# Fitting an antibody to the helical face of cytochrome c oxidase assembly factor 6

The site on *Komagataella* cytochrome c oxidase assembly factor 6 is mostly helical and very polar, with acidic side chains scattered among basic and neutral ones. An antibody that covers it has to replace the hydrogen bonds those groups would make with water. Every structure and outcome here was computed, not measured.

Target: MALFSFSKQEEKAPTRSQRKLCWDARDEFFRCLDNIDVINSLDGRNKKTVTTECGTEEKFFEQNCAVSWVKYFKEKRVFDEKKAQLLKEAESQDATVIPLSGIRK

Starting antibody Fv: VH: EVQLQQSGAELVRPGASVKLSCTASGFTIIDGDMHWVKQRPEQGLEWIGRIVVHSGIARYAPKFQDKATITADTSSNTAYLQLSSLTSEDTAVYYCTRKRDSGGQTFQYWGQGTTLTVSS VL: DIQMTQTTSSLSASLGDRVTISCRASQDISRWLNWYQQKPDGTVKLLIYYASNLESGVPSRFSGSGSGTDYSLTISNLEQEDIATYFCQQVYTAYRTFGGGTKLEIK

Computed backbone of the complex, before any changes:
Amino acid sequence: MALFSFSKQEEKAPTRSQRKLCWDARDEFFRCLDNIDVINSLDGRNKKTVTTECGTEEKFFEQNCAVSWVKYFKEKRVFDEKKAQLLKEAESQDATVIPLSGIRK
Amino acid sequence: EVQLQQSGAELVRPGASVKLSCTASGFTIIDGDMHWVKQRPEQGLEWIGRIVVHSGIARYAPKFQDKATITADTSSNTAYLQLSSLTSEDTAVYYCTRKRDSGGQTFQYWGQGTTLTVSS
Amino acid sequence: DIQMTQTTSSLSASLGDRVTISCRASQDISRWLNWYQQKPDGTVKLLIYYASNLESGVPSRFSGSGSGTDYSLTISNLEQEDIATYFCQQVYTAYRTFGGGTKLEIK
């Protein structure tokens, strides 16, 4: 029995030019989301606002990126925001809880 | 079909506050954002700020951060601009604006403007 | 905060002239720039969006160009109805900053 190995397993890697178009389109869509203070475009509560304010940018993003990459980038955006919030909380705790007293003496 | 109808002219004294209104027809404001623009006599257009209506999140140009408050009432389909501690520098025409649906980031729809005069 | 500068505040030209109005952003705005016309009666109208796209119904004698920080609006074959003030606007950020405007007068 042969091992499963087909071109259908996404052997269609995008070219450097296609990848750049996808990334540029992603960045323009995410800029539009920033401009309307939307982090999670996958949240149903944001759907109408995203379509109304960023619909053209979203369609361009979806046209220039594979469906799996569109989903991935939208999810990564939410993850990166959570990570940034955790980092901000850690900095606040470090500034208020643990002064650098070892250098004093 | 989309129209933005603004409230009438206001004459107010320095130090007072005023609340200007902008009522939309032809679309539901909860679905997008609403913007306000100032134009003093013989001066250019200044973007004041905007509200993303469904979330209630407002942003302001730094110059207006302590001057302006933008709110919205979805039940009346109306956006508001409140200006506090009025001075002669606040004498201007104020426009509400809305971007074209589906992106493009353009102010396609403008209200007729509301003239505010701050006079001692 | 992105600042938009229109260095020329007032411009006089003759009918039929070709006029260019400049606009400079304090940072790269990636062609997210619009041009508006304000007539003497106060009416504001979109002319150009995304630096070079002509809005529907706007005469083809209007054109936009530029990238990065430097943008321009060109009016060829200047006509009497072009008496107006012209504003650039960046829409790269949420702050939608306008330029100071260029008043066009026709002699």

Numbering is sequential along each chain. Antibody residues are labelled heavy or light, and all others belong to the target.

## Trial 1: alanine in place of heavy Gly103, methionine in place of light Tyr92

Heavy Gly103, in CDR-H3, made a backbone-to-backbone hydrogen bond with Thr52. Light Tyr92, in CDR-L3, packed against Arg31 and hydrogen-bonded to it and Asn35. The variant was predicted to bind far more weakly than the start. No reliable pose emerged, and either mutation could have been responsible.

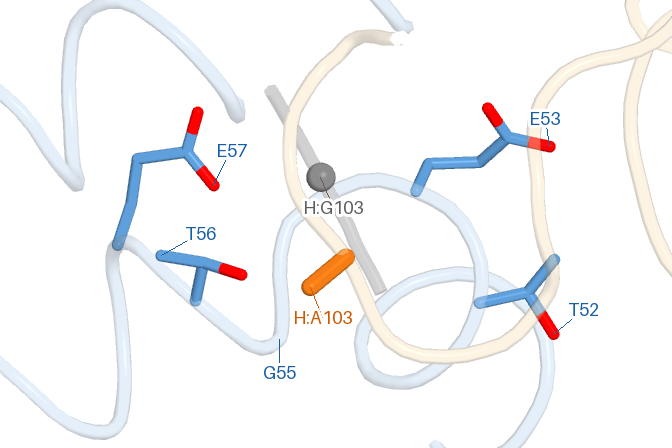
Alanine in place of heavy Gly103 near Thr52 and Thr56, with old side chains gray, new ones orange and target residues blue. The close-ups each come from a single predicted structure, whose polar contacts are dashed; only those that persist from model to model count as bonds in the text.

## Trial 2: histidine in place of heavy Arg50, leucine in place of light Thr93

Heavy Arg50, in CDR-H2, formed a salt bridge with Asp37 and a hydrogen bond to the Asn35 backbone; light Thr93 only grazed Asn35. Predicted binding was much weaker, with no dependable pose. Histidine, shorter and usually neutral, probably could not maintain the bridge, though leucine may have contributed.

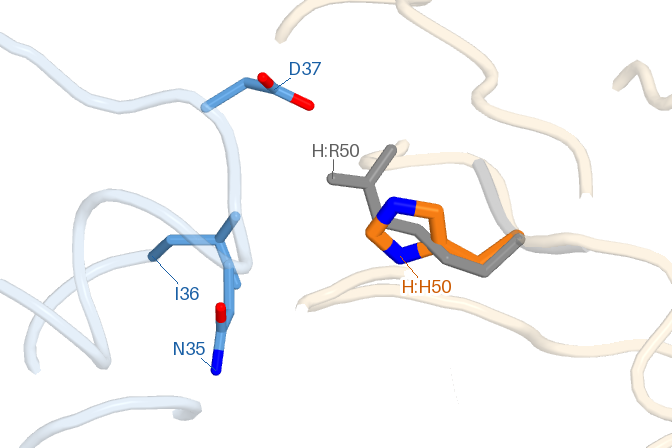
Histidine in place of heavy Arg50 near Asn35 and Asp37, overlaid on the earlier pose.

## Trial 3: glycine in place of heavy Ser102

This CDR-H3 serine hydrogen-bonded to Thr52 and Thr56 through its backbone. Predicted binding was essentially unchanged, and the starting design stayed. Glycine made the same bonds, suggesting that the hydroxyl was dispensable.

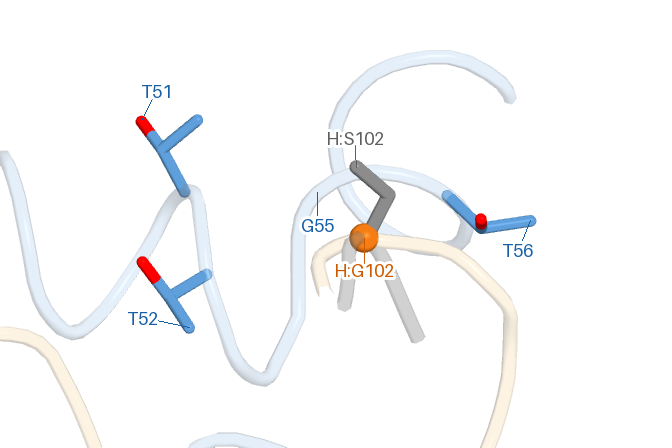
Glycine in place of heavy Ser102 beside Thr52 and Thr56.

## Trial 4: arginine in place of heavy Gln105

From CDR-H3, the glutamine hydrogen-bonded to Glu57 and the Glu53 backbone. The mutant was predicted to bind far more weakly and could not be placed with confidence. Although arginine's charge suits glutamates, its length may have spoiled the fit.

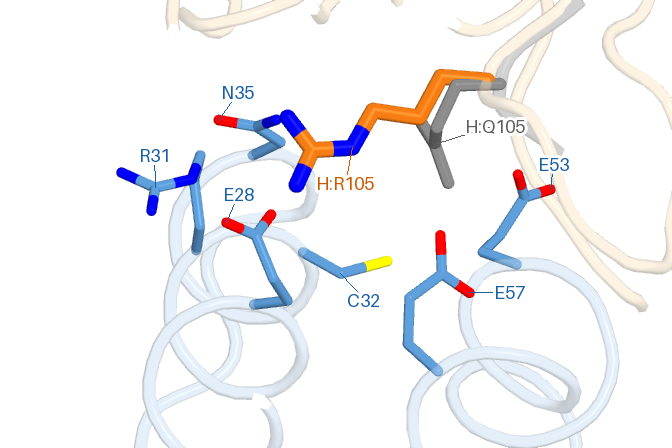
Arginine in place of heavy Gln105 near Glu53 and Glu57, overlaid on the earlier pose.

## Trial 5: glutamate in place of heavy Gly32, threonine in place of heavy Lys99

Heavy Gly32, in CDR-H1, brushed Thr49, Thr52 and Glu53, while heavy Lys99, in CDR-H3, formed a salt bridge with Glu53. Together the mutations gave much weaker predicted binding and no trustworthy pose. Adding an acid near Glu53 while removing its positive partner was plausibly unfavorable.

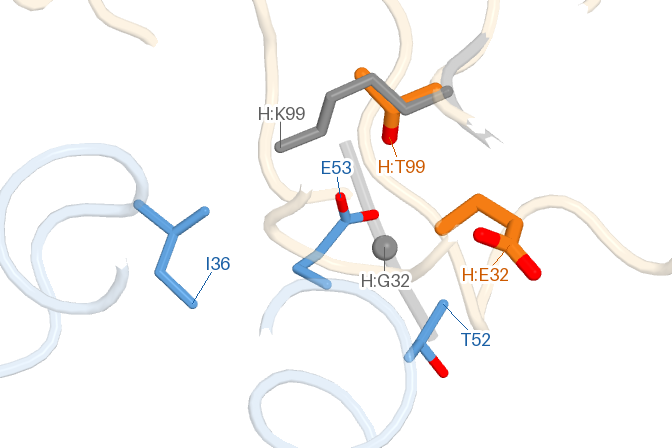
Glutamate in place of heavy Gly32 and threonine in place of heavy Lys99 near Thr52 and Glu53, overlaid on the earlier pose.

## Trial 6: threonine in place of heavy Gly32

The same glycine, lightly touching the target helix, was now changed alone. This variant too was predicted to bind far more weakly, without a reliable pose. Since threonine is neutral, the position may lack room for a side chain or need glycine's backbone freedom, which could also explain the glutamate result.

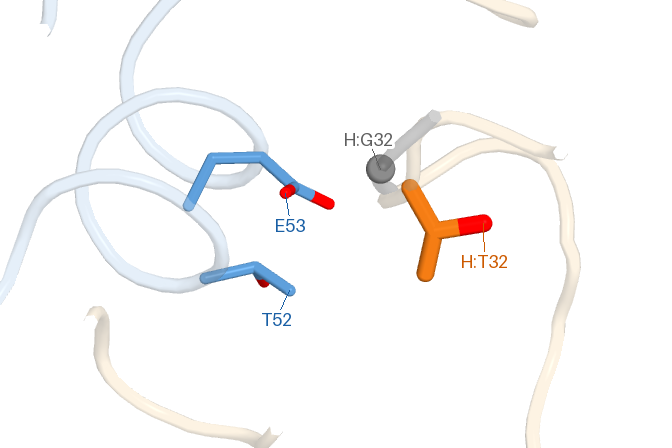
Threonine in place of heavy Gly32 beside Thr52 and Glu53.

## Trial 7: glycine in place of heavy Ser102, arginine in place of light Ser30

Heavy Ser102 had its backbone bonds to Thr52 and Thr56; light Ser30, in CDR-L1, had no lasting contact. The pair was predicted to bind more tightly and became the best design so far.

Light Arg30 formed a salt bridge with Glu28, despite lying near the like-charged Arg31, and light Trp32 gained packing against Glu57. Heavy Gly102 still bonded to both threonines, though no longer to the Thr56 backbone. Because glycine alone had made no difference, the arginine probably supplied the gain.

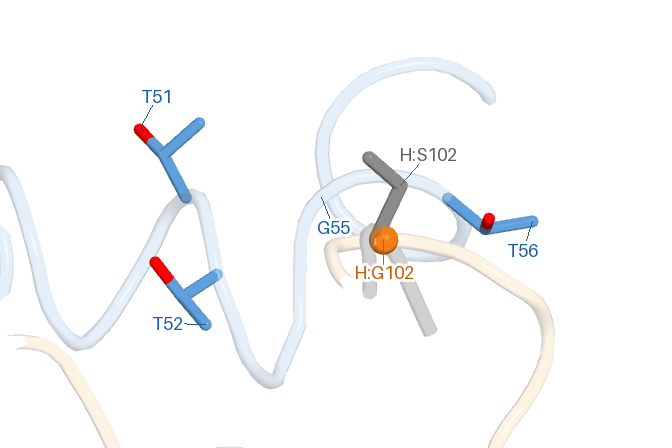
Glycine in place of heavy Ser102 near Thr52 and Thr56.

## Trial 8: aspartate in place of light Tyr92, asparagine in place of light Ala94

Light Tyr92 rested on Arg31 and light Ala94 on Asn35, and both backbones hydrogen-bonded to Asn35. Against the best design so far, predicted binding was far weaker and the pose uncertain. Lost packing or crowding at Asn35 may have outweighed any attraction between aspartate and Arg31.

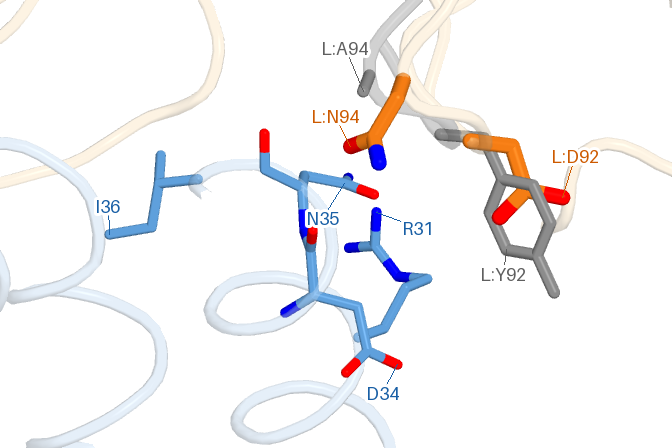
Aspartate in place of light Tyr92 and asparagine in place of light Ala94 near Arg31 and Asn35, overlaid on the earlier pose.

## Trial 9: aspartate in place of heavy Gly104

This CDR-H3 glycine made only glancing contact with Thr56. The mutant was predicted to bind more tightly, so the aspartate was carried forward. It made no steady target contact, and light Trp32 lost its packing on Glu57. The contacts did not explain the gain; an effect on loop shape is one possibility.

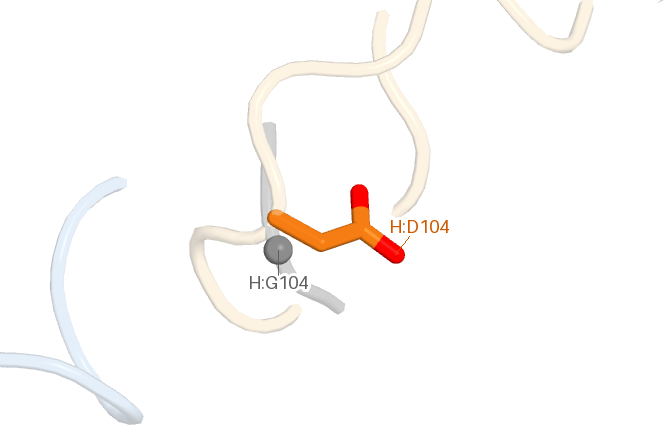
Aspartate in place of heavy Gly104, with no target residue close enough to draw.

## Trial 10: asparagine in place of heavy Arg98, asparagine in place of light Arg30

Heavy Arg98, at the base of CDR-H3, skimmed Thr52 and Glu53, and light Arg30 by now only grazed Glu28. Much weaker binding was predicted, with no dependable pose. Removing two positive charges near acidic residues may have mattered, as may lost support for CDR-H3.

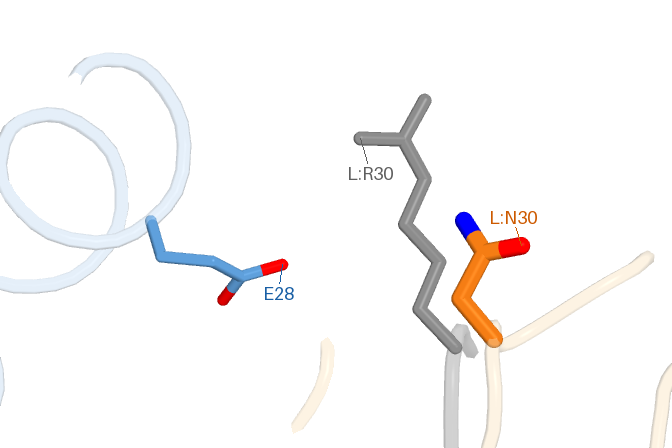
Asparagine in place of light Arg30 near Glu28, overlaid on the earlier pose.

## Trial 11: leucine in place of heavy Asp33

In CDR-H1, the aspartate's backbone hydrogen-bonded to Glu53, while its negative charge lay close to that same glutamate. The leucine variant was predicted to bind more tightly and became the best design so far.

Leucine kept the backbone bond and packed against Ile36 and Glu53. Heavy His54 gained packing on Asn46, and heavy Lys99 traded its salt bridge for packing on Glu53 and a hydrogen bond to the Thr52 backbone. Replacing repulsion with nonpolar contact was the likely benefit.

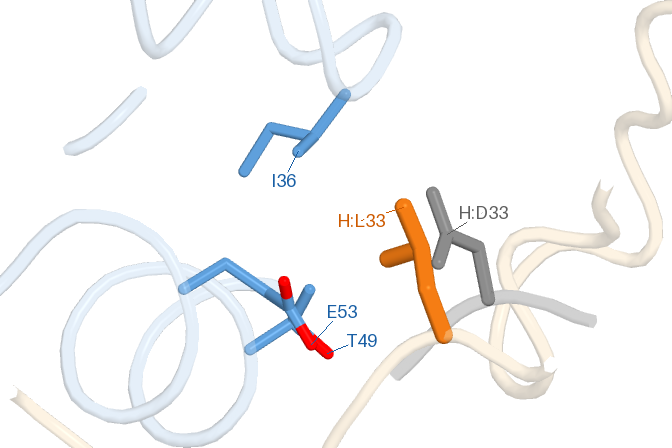
Leucine in place of heavy Asp33 beside Ile36 and Glu53.

## Trial 12: methionine in place of heavy Arg59

This CDR-H2 arginine formed a salt bridge with Asp37, as heavy Arg50 did. Predicted binding was weaker, and the mutation was dropped. Methionine scarcely reached Asp37, suggesting that a long side chain without the charge was insufficient.

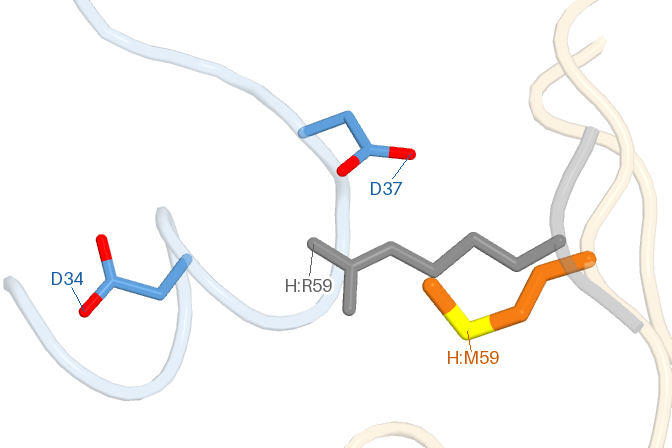
Methionine in place of heavy Arg59 near Asp34 and Asp37.

## Trial 13: asparagine in place of heavy Arg59, histidine in place of light Ala94

Heavy Arg59 paired with Asp37, while light Ala94 packed against Asn35 and bonded to it through the backbone. The combination was predicted to bind far more weakly and had no reliable pose. Losing the salt bridge probably contributed, and histidine may have crowded Asn35.

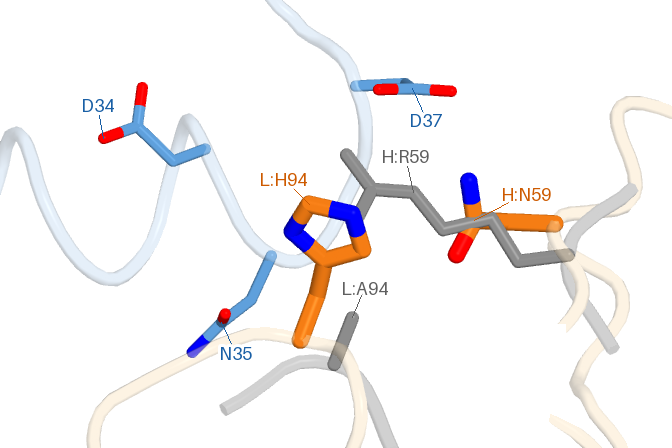
Asparagine in place of heavy Arg59 and histidine in place of light Ala94 near Asp37 and Asn35.

## Trial 14: isoleucine in place of heavy Val52, isoleucine in place of light Tyr92

Heavy Val52, in CDR-H2, lay against Ile36. Light Tyr92 packed on Arg31, with backbone bonds to Arg31 and Asn35. This variant was predicted to bind more weakly and was set aside.

Light Ile92 preserved the tyrosine's contacts, light Val91 gained a backbone bond to Arg31, and heavy Ile52 touched both Ile36 and Asp37. However, heavy His54 lost its hold on Asn46, and heavy Ile57 its packing on Asp37. Extra bulk may have displaced CDR-H2, although neither mutation was tested alone.

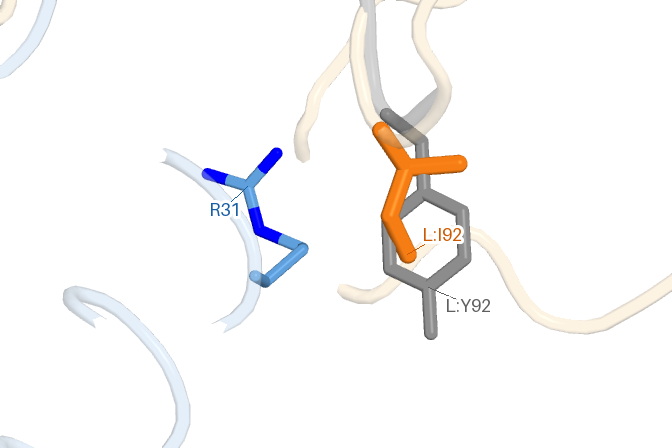
Isoleucine in place of light Tyr92 beside Arg31.

## Trial 15: methionine in place of heavy Asp31

This CDR-H1 aspartate packed against Lys48 and made a backbone hydrogen bond to Thr52. Predicted binding became far weaker. Methionine still touched Lys48, but the Thr52 bond disappeared, and presumably so did a favorable attraction to the lysine.

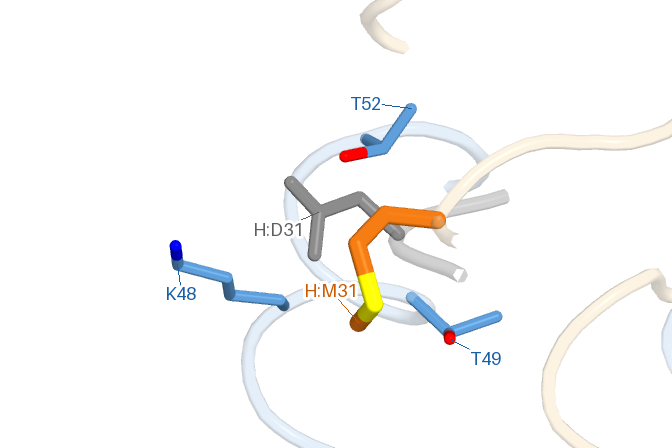
Methionine in place of heavy Asp31 near Lys48 and Thr52.

## Trial 16: alanine in place of heavy Leu33, valine in place of heavy Gly102

Heavy Leu33 packed against Ile36 and Glu53 and bonded to Glu53 through its backbone; heavy Gly102 now only brushed Thr52 and Thr56. The variant was predicted to bind much more weakly. It adopted a different pose, with heavy Ala33 against Asp37 and heavy Val102 grazing Ile36 and Thr49. Lost leucine packing, a branched side chain in CDR-H3, or both could have caused the shift.

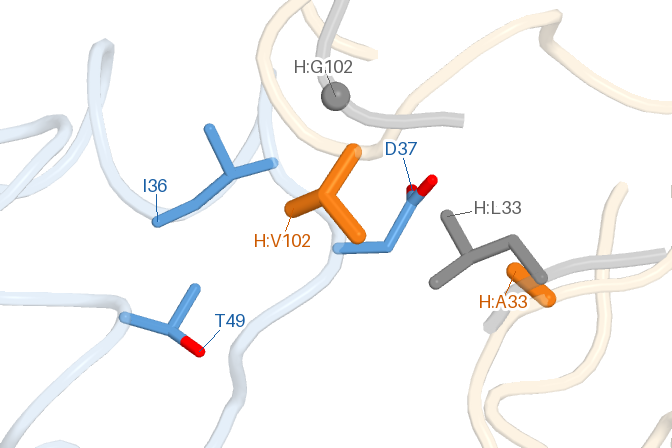
Alanine in place of heavy Leu33 and valine in place of heavy Gly102 near Ile36, Asp37 and Thr49, with the old binder overlaid on the new pose.

## The resulting design

The best design overall came from trial 11, carrying heavy Leu33, heavy Gly102, heavy Asp104 and light Arg30. It was predicted to bind far more tightly than the start, with a confidently modelled interface.

Final sequence: VH: EVQLQQSGAELVRPGASVKLSCTASGFTIIDGLMHWVKQRPEQGLEWIGRIVVHSGIARYAPKFQDKATITADTSSNTAYLQLSSLTSEDTAVYYCTRKRDGGDQTFQYWGQGTTLTVSS VL: DIQMTQTTSSLSASLGDRVTISCRASQDIRRWLNWYQQKPDGTVKLLIYYASNLESGVPSRFSGSGSGTDYSLTISNLEQEDIATYFCQQVYTAYRTFGGGTKLEIK

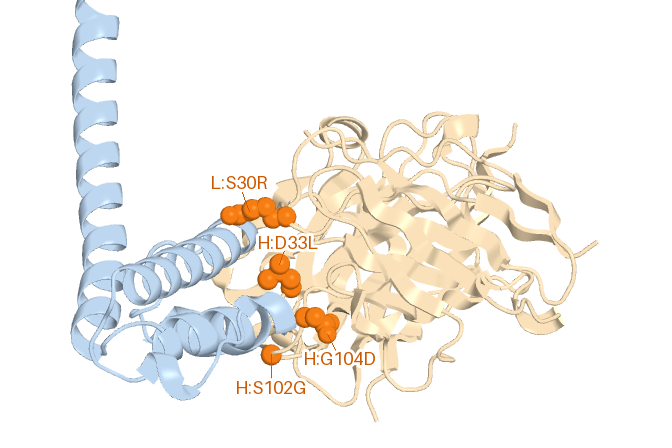
The final complex, with the target pale blue, the antibody pale orange and the side chains that differ from the start as orange spheres.

## What this target wants

The predictions favored matching each part of the site separately. Asp37 was best served by heavy Arg50 and heavy Arg59, and Glu28 by light Arg30 and light Trp32. Around Ile36 and Glu53, they favored nonpolar packing from heavy Leu33, with heavy Val52 and heavy Lys99 alongside. Heavy Asp31 suited Lys48, while heavy His54 and heavy Gln105 supplied hydrogen bonds to Asn46 and Thr49, and to Glu53 and Glu57, respectively. Light Tyr92 and the small light Ala94 held Arg31 and Asn35, though neither was changed alone.

The predictions also favored keeping heavy Gly32, a small residue at heavy position 102 and, for unclear reasons, heavy Asp104. They argued against an acid beside Glu53, removing charged partners from Asp37 or Lys48, and lengthening heavy Gln105 to arginine merely because acids lay nearby.